# Tuning a nanobody against an Oscillospiraceae acyl dehydratase

Target acyl dehydratase: MNKNTVAWWDDAIVGDTRVSFGRTITEADLIALCGLSGSYVPLHCDAEYAKTTVFGQRVVNAQMSMVIAAGLRASMIWYNGDTFCGESMVAFLGFDKVRFPAPLFINDTIHLEITILSKRLTSKPGRGVITFEDHVVKQDGTIVAQWERSMMFKTKPTDGIG

Starting nanobody (VHH): QVQLQESGGGLVQAGGSLRLSCAASGSILIIYASGWYRQAPGKLRELVAAIFLSGRIVYADSVKGRFTISRDNAKNTVYLQMNSLKAEDTAVYYCNAWIRLPWGNERYWGQGTQVTVSS

Here is the predicted structure of the unmutated complex.
């Protein structure tokens, strides 16, 4: 495995895939997010109230799947440039088409399924955009979150190569 | 110690069909994604098709409507049905899988199988 090779925009293959580790969402995770955000609403924090809802139990904040997905991406090897700390990465451009099709509960295990949806060069030389499609998938295959994620990367240097 | 073994390649006339198979063997916990990539001489490797654990399927635009990816989870096998083959489909086809191991997910590749489409 070539762990020190920088993954440049040129190395991205449209349709290529990445899959993260699984992570089990615990009660501690939910409480930590409530504490961090200040979002102490009964649906997330009050188990007796949550029993009365259509969910029947506390539901994890939908945005937690996006937060955890960032961590899952950081733990993957992805062309060395997809970890937010690689030499080729220039900028995070944004999310599009964010949807939360299903609820996430305590004790669900999620993983991230990624494909490269498209790539394009910018008008400025040496830079290109890659758009990824991310799905957050739980243990039974249910998609709990999905979005498009656009990032800017450097193209492969040609200086000194001839 | 996971191994991927492709089969089903060969020579076929344009307009014909081939079915590729890729069997995974060894100590396998979970296959999170499987797929097919191809590379023609002098060209970059490209995705042909992929299927995720979730059932999500991705095809290259150049093969949509002609190729179908499928899997048999009980046999740890992924298939590529290739119909209406064209000369431009000539390439070495590589099987690929993302497999859960104790230390994390790893990507495995087969050794490749040649597909040649004659006019």
């Amino acid at each position: 495995m070539n762990k020190n090779t920088v993954a440049w925009w040129d190395d991205a293959i449209v349709g290529d895939t990445r899959v993260s580790f699984g992570r089990t969402i615990t009660e501690a995770d939910l409480i930590a997010l409530c504490g961090l955000s200040g979002s102490y609403v009964p649906l997330h924090c009050d188990a007796e109230y949550a029993k009365t809802t259509v969910f029947g139990q506390r539901v994890v904040n939908a945005q937690m799947s996006m937060v955890i997905a960032a961590g899952l991406r950081a733990s993957m090897i992805w062309y060395n440039g997809d970890t937010f700390c690689g030499e080729s990465m220039v900028a995070f451009l944004g999310f599009d088409k964010v949807r939360f099709p299903a609820p996430l509960f305590i004790n669900d295990t999620i993983h991230l399924e990624i494909t490269i949806l498209s790539k394009r060069l910018t008008s400025k030389p040496g830079r290109g955009v890659i758009t990824f499609e991310d799905h957050v998938v739980k243990q039974d295959g249910t998609i709990v979150a999905q979005w498009e994620r656009s990032m800017m990367f450097k193209t492969k240097p040609t200086d000194g190569i001839g | 110690q996971v191994q991927l073994q492709e089969s089903g390649g060969g020579l076929v006339q344009a307009g014909g069909s081939l079915r590729l198979s890729c069997a995974a063997s060894g100590s396998i916990l979970i296959i999170y994604a499987s797929g097919w990539y191809r590379q023609a001489p002098g060209k970059l490797r490209e995705l042909v098709a992929a299927i995720f654990l979730s059932g999500r399927i991705v095809y290259a635009d150049s093969v949509k409507g002609r190729f179908t990816i499928s899997r048999d989870n009980a046999k740890n096998t992924v298939y590529l049905q290739m119909n209406s083959l064209k000369a431009e489909d000539t390439a070495v086809y590589y099987c690929n899988a993302w497999i859960r191991l104790p230390w994390g997910n790893e990507r495995y590749w087969g050794q490749g199988t040649q597909v040649t489409v004659s006019s």

The site is mostly strand surface. One stretch of the target runs from Gly15 to Phe21 and includes Asp16, Thr17 and Val19. Beside it lie His111, Glu113 and Thr115, then Glu133, His135, Val137 and a loop around Gly141. Numbering is sequential along each chain and follows no antibody scheme. All structures and binding effects here come from computation, not measurement.

## 1. F52L, R56F, L101T and N105L

In CDR2, Phe52 rests on target Thr17, Val19, Glu113 and Thr115, while Arg56 makes a salt bridge to target Glu133 and backbone hydrogen bonds. In CDR3, Leu101 has no lasting contact, and Asn105 hydrogen-bonds to the target backbone at Val19 and Ser20.

Together, the replacements are expected to enhance affinity, and this design becomes the parent sequence. Leu52 keeps target Thr17 and Glu113, Phe56 lies against Thr115, Glu133 and His135, and Leu105 covers Val19, Ser20 and Phe21. Nonpolar packing may more than repay the lost polar bonds, but no single replacement can take the credit.

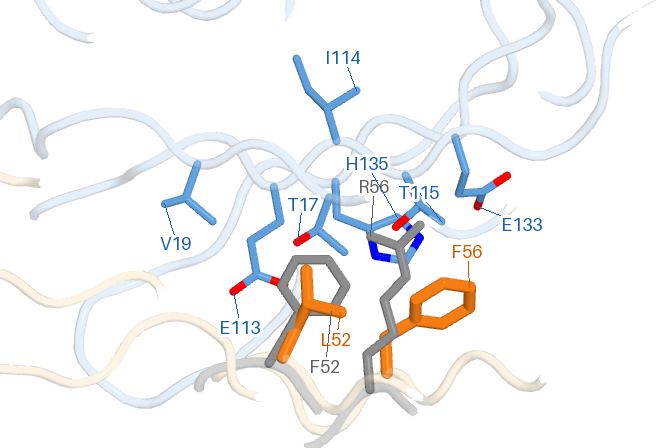
R56F and F52L near target Thr17, Glu113, Thr115 and Glu133, with old side chains gray, new ones orange and target residues blue. Dashes in these pictures mark polar contacts in a single prediction; some don't hold up in repeat predictions, and the text doesn't count them.

## 2. S54V

Ser54 in CDR2 hydrogen-bonds to target Glu113 through both backbone and side chain, and touches target Val137 and Ile143. Predicted binding is much weaker with valine, so serine stays. No reliable pose emerges, but valine has no hydroxyl to offer the carboxylate, and its branch may crowd the spot.

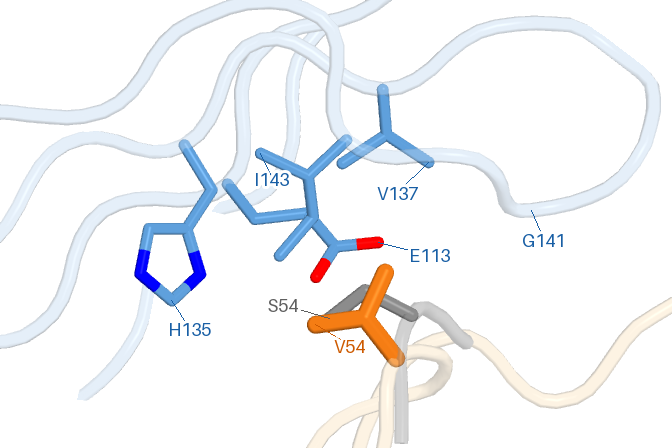
S54V with target Glu113, Val137 and Ile143.

## 3. Y32H

Tyr32 in CDR1 sits against target Val19 and His111. Histidine comes out far behind in the prediction and is dropped. It keeps both contacts and even adds a hydrogen bond to His111. However, binder Ser54 loses its backbone bond to target Glu113, and binder Leu105 leaves target Ser20, suggesting that the larger ring helps seat the other loops.

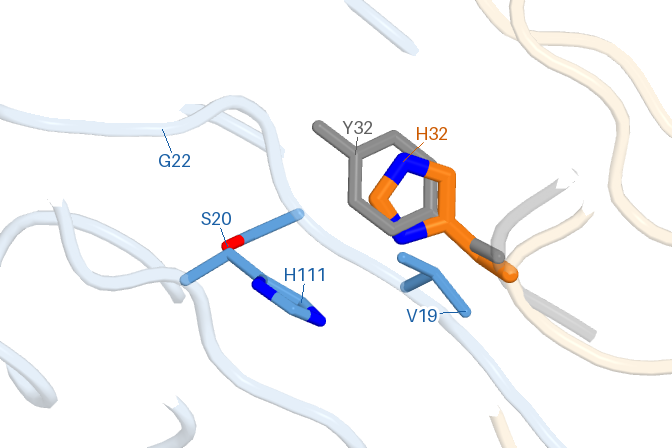
Y32H beside target Val19 and His111.

## 4. R107K

Arg107 in CDR3 forms a salt bridge with target Asp16 and bonds to the backbone of target Thr17, close to the target's like-charged Arg18. Lysine brings a large predicted loss and is not kept. The complex cannot be modelled with confidence; perhaps charge alone cannot replace arginine's reach and multiple hydrogen-bond donors.

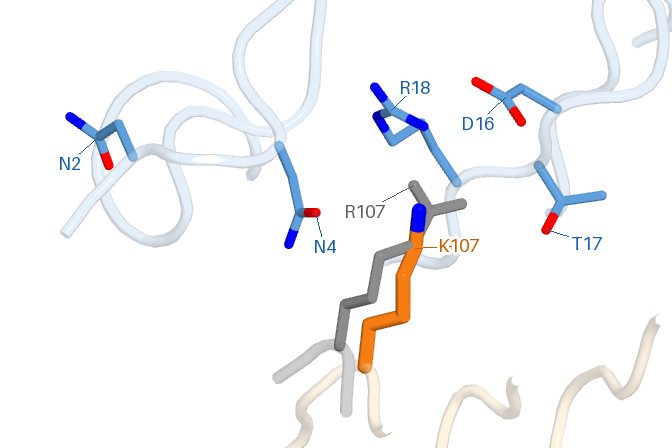
R107K near target Asp16, Thr17 and Arg18.

## 5. V58G

Val58 in CDR2 contacts target Gly15 and Thr115. Glycine is expected to reduce affinity sharply, leaving the parent sequence unchanged. There is no dependable pose to inspect, but removing the side chain probably costs packing and loosens the backbone.

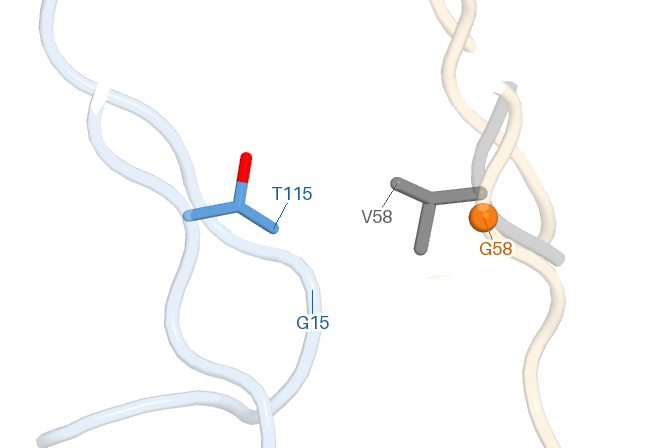
V58G opposite target Gly15 and Thr115.

## 6. V58Q

The same valine over target Gly15 and Thr115 now becomes glutamine. This design falls far behind in the prediction, and valine remains. Gln58 still touches both residues, so the contacts do not explain the result. A flexible, polar side chain may suit this patch less than a compact, nonpolar one.

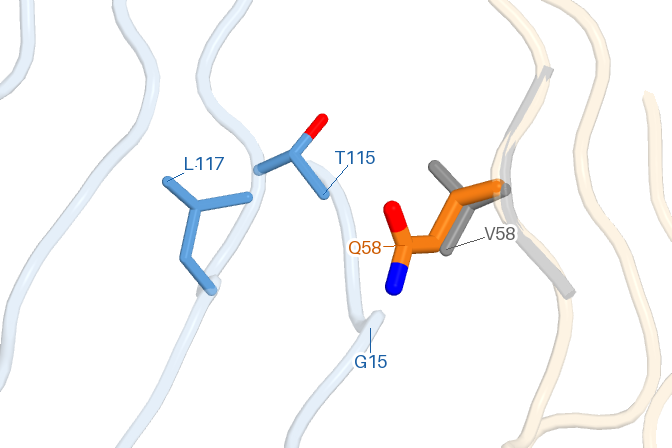
V58Q with target Gly15, Thr115 and Leu117.

## 7. A33I, S54E, V58G and R107I

Ala33 in CDR1 only grazes target Thr17 and Val19. Ser54 bonds to target Glu113, Val58 covers target Gly15 and Thr115, and Arg107 pairs with target Asp16.

The result is a large predicted loss, and nothing is carried forward. No trustworthy pose is found. V58G is already costly alone, while placing glutamate near Glu113 and removing the salt bridge plausibly add to the damage.

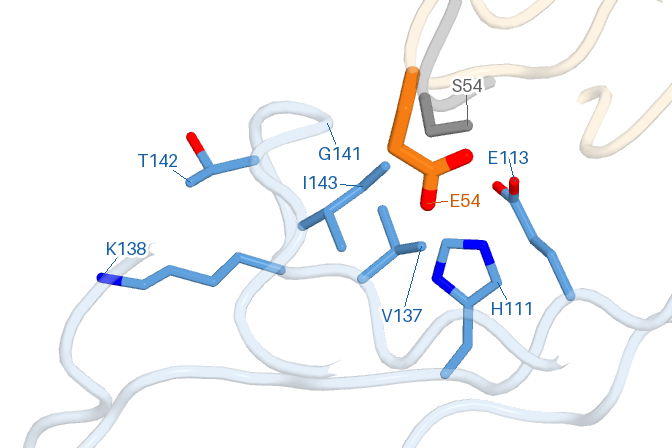
S54E, laid onto the earlier design's pose, near target Glu113, Val137 and Ile143.

## 8. Y108F

Tyr108 in CDR3 makes no steady contact with the target. Predicted binding is essentially unchanged with phenylalanine, and the parent sequence is retained. Phe108 makes no steady contact either, so the hydroxyl seems to matter little, although binder Arg107 loses its bond to the backbone of target Thr17.

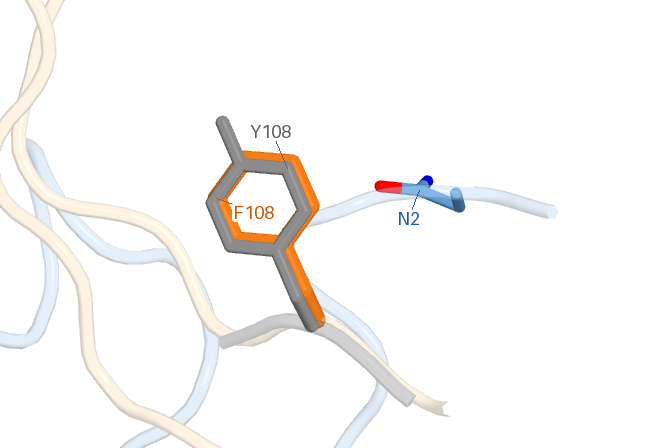
Y108F shown with target Asn2.

## 9. L53F

Leu53 in CDR2 just brushes target His111, Glu113 and Gly141. Phenylalanine comes out ahead in the prediction and joins the parent sequence. Its ring lies against target His111, Gln139 and Gly141, and its backbone bonds to Glu113. The larger side chain likely fills space that leucine leaves open, outweighing binder Phe56's lost contact with target Thr115.

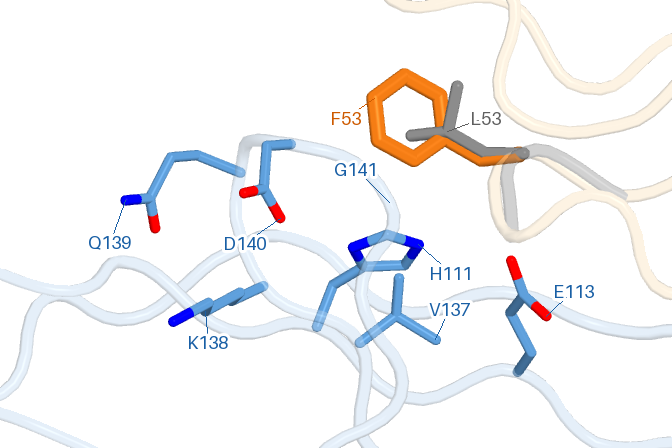
L53F among target His111, Glu113, Gln139 and Gly141.

## 10. L52Y, S54M, V58I and L105G

Leu52 touches target Thr17 and Glu113, Ser54 bonds to that glutamate, Val58 meets target Gly15 and Thr115, and Leu105 spans target Val19 to Phe21.

Predicted binding is far weaker, and the set is discarded. The nanobody adopts a different pose: Tyr52 bonds to target Glu113, Met54 moves to target Asp16, and Ile58 and Gly105 hardly reach the surface. Losing the serine's bonds and Leu105's packing may undo the original fit, though the effects cannot be separated.

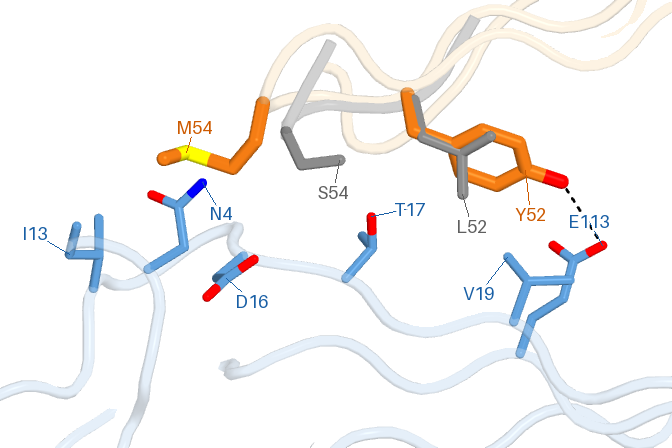
S54M and L52Y near target Asp16, Thr17, Val19 and Glu113, with the old binder laid onto the new pose.

## 11. V58I

This replacement adds one carbon to Val58, which lies against target Gly15 and Thr115. It is expected to reduce affinity and is not adopted. Ile58 keeps only Thr115, and binder Ser54 loses both hydrogen bonds to target Glu113. The extra bulk may nudge CDR2 out of position.

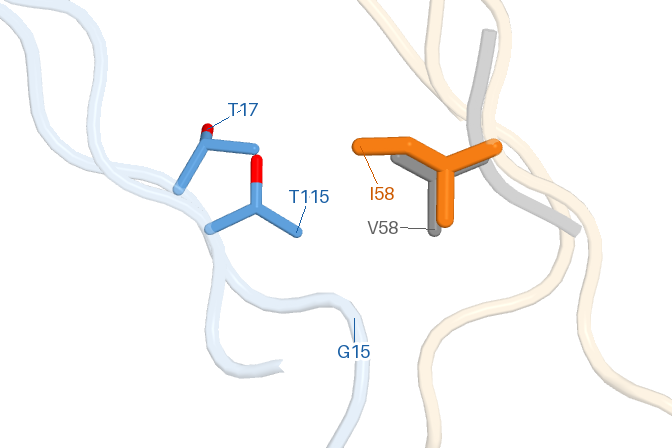
V58I near target Gly15, Thr17 and Thr115.

## 12. F53P

Phe53 covers target His111, Gln139 and Gly141, and its backbone bonds to target Glu113. Proline gives a large predicted loss, so phenylalanine stays. The pose is too uncertain to read, but proline lacks both an aromatic ring and a backbone NH, and could also distort the loop.

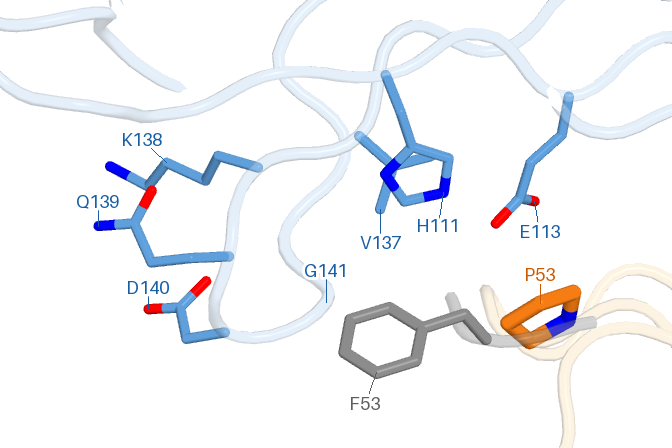
F53P with target His111, Glu113, Gln139 and Gly141.

## 13. R107I

Here Arg107, the partner of target Asp16 and the Thr17 backbone, is the only residue replaced. The design lands far behind the parent sequence in the prediction and is set aside. Ile107 makes only glancing contact with target Asn4. Together with the lysine result, this suggests that both arginine's charge and its shape matter.

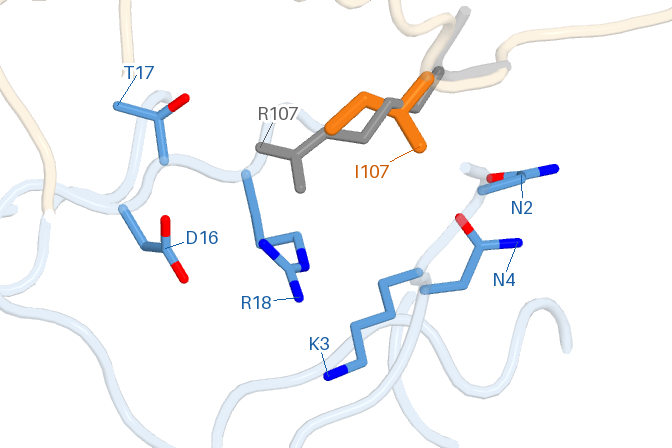
R107I near target Asn4, Asp16, Thr17 and Arg18.

## 14. A33G

Ala33 makes only faint contact with target Val19. Removing its methyl group yields a predicted gain, and glycine enters the parent sequence. Gly33 has no steady contact itself, but binder Trp98 gains packing and a hydrogen bond with target Thr17, and binder Phe56 returns to target Thr115. The benefit is probably indirect, with extra room or flexibility letting other residues settle.

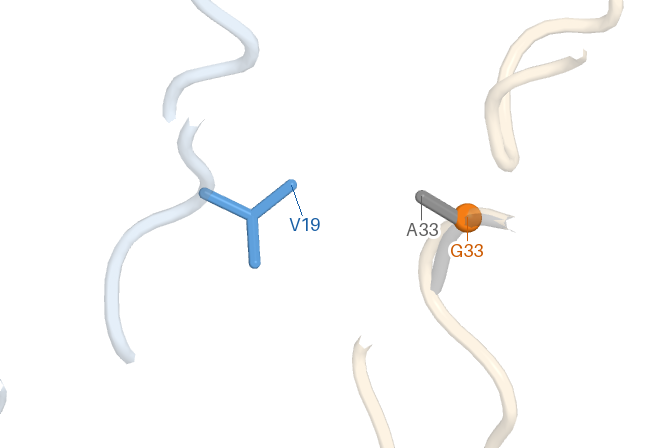
A33G beside target Val19.

## 15. A50S, L52K, F53Y and S54N

All four positions are in CDR2. Ala50 skims target Thr17, Leu52 touches target Thr17 and Glu113, Phe53 covers target His111, Gln139 and Gly141, and Ser54 bonds twice to Glu113.

The combination is expected to reduce affinity greatly and is not kept. No convincing pose results, so the cause is unclear. Burying lysine's charge or displacing the small serine could each contribute.

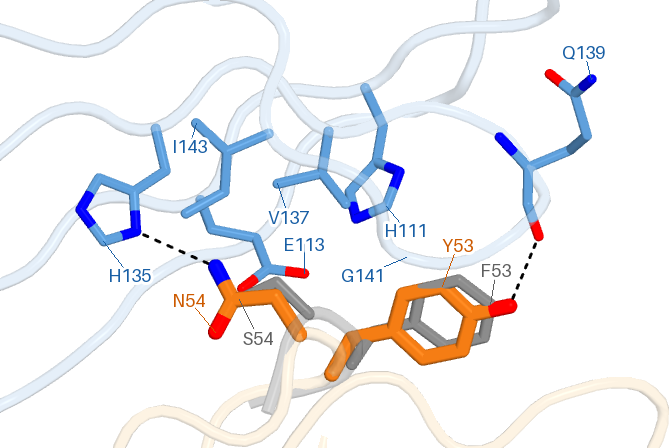
F53Y and S54N with target His111, Glu113, Val137 and Gln139.

## 16. L105W

Leu105 lies across target Val19, Ser20 and Phe21. With tryptophan, predicted binding is weaker, so leucine stays. Trp105 keeps all three contacts and adds a hydrogen bond to the Val19 backbone, which leaves the loss unexplained. The bulky ring may simply fit less comfortably.

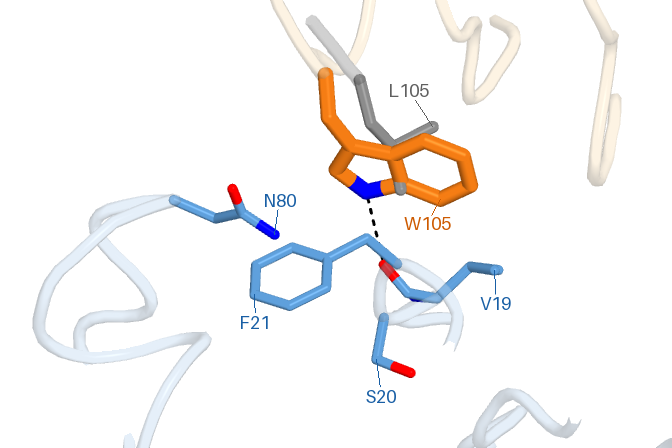
L105W near target Val19, Ser20, Phe21 and Asn80.

## The final design and what this target wants

Design 14 is the best overall, with much stronger predicted binding than the start and a confidently modelled interface. It carries A33G, F52L, L53F, R56F, L101T and N105L.

Final sequence: QVQLQESGGGLVQAGGSLRLSCAASGSILIIYGSGWYRQAPGKLRELVAAILFSGFIVYADSVKGRFTISRDNAKNTVYLQMNSLKAEDTAVYYCNAWIRTPWGLERYWGQGTQVTVSS

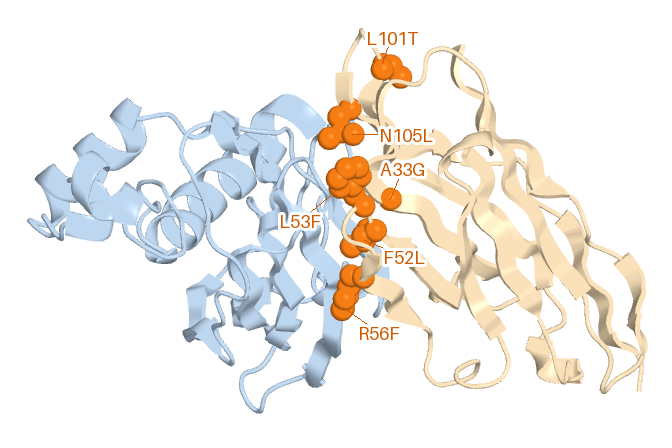
The whole final complex, with the target pale blue, the binder pale orange and side chains that differ from the start as orange spheres.

The predictions favor two polar anchors on the binder: a small Ser54 bonding to target Glu113, helped by the Phe53 backbone, and Arg107 pairing with target Asp16. Around them they favor aromatic packing, with Tyr32 on target Val19 and His111, and Phe53 on target His111, Gln139 and Gly141. Compact Val58 suits target Gly15 and Thr115, and glycine is preferred to alanine at binder position 33.

Binder Leu52, Phe56 and Leu105 add nonpolar contacts, though their predicted benefit over the starting residues is seen only as a group. Binder Trp98, Tyr37 and Leu47 line the target from Gly15 to Val19, and binder Arg100 touches target Phe21, but none of these four is varied.

The predictions disfavor replacing either anchor, making Val58 smaller, larger or polar, and placing histidine at binder position 32, proline at 53 or tryptophan at 105. An added hydrogen bond does not guarantee a predicted gain; close fit around the existing anchors appears to count for more.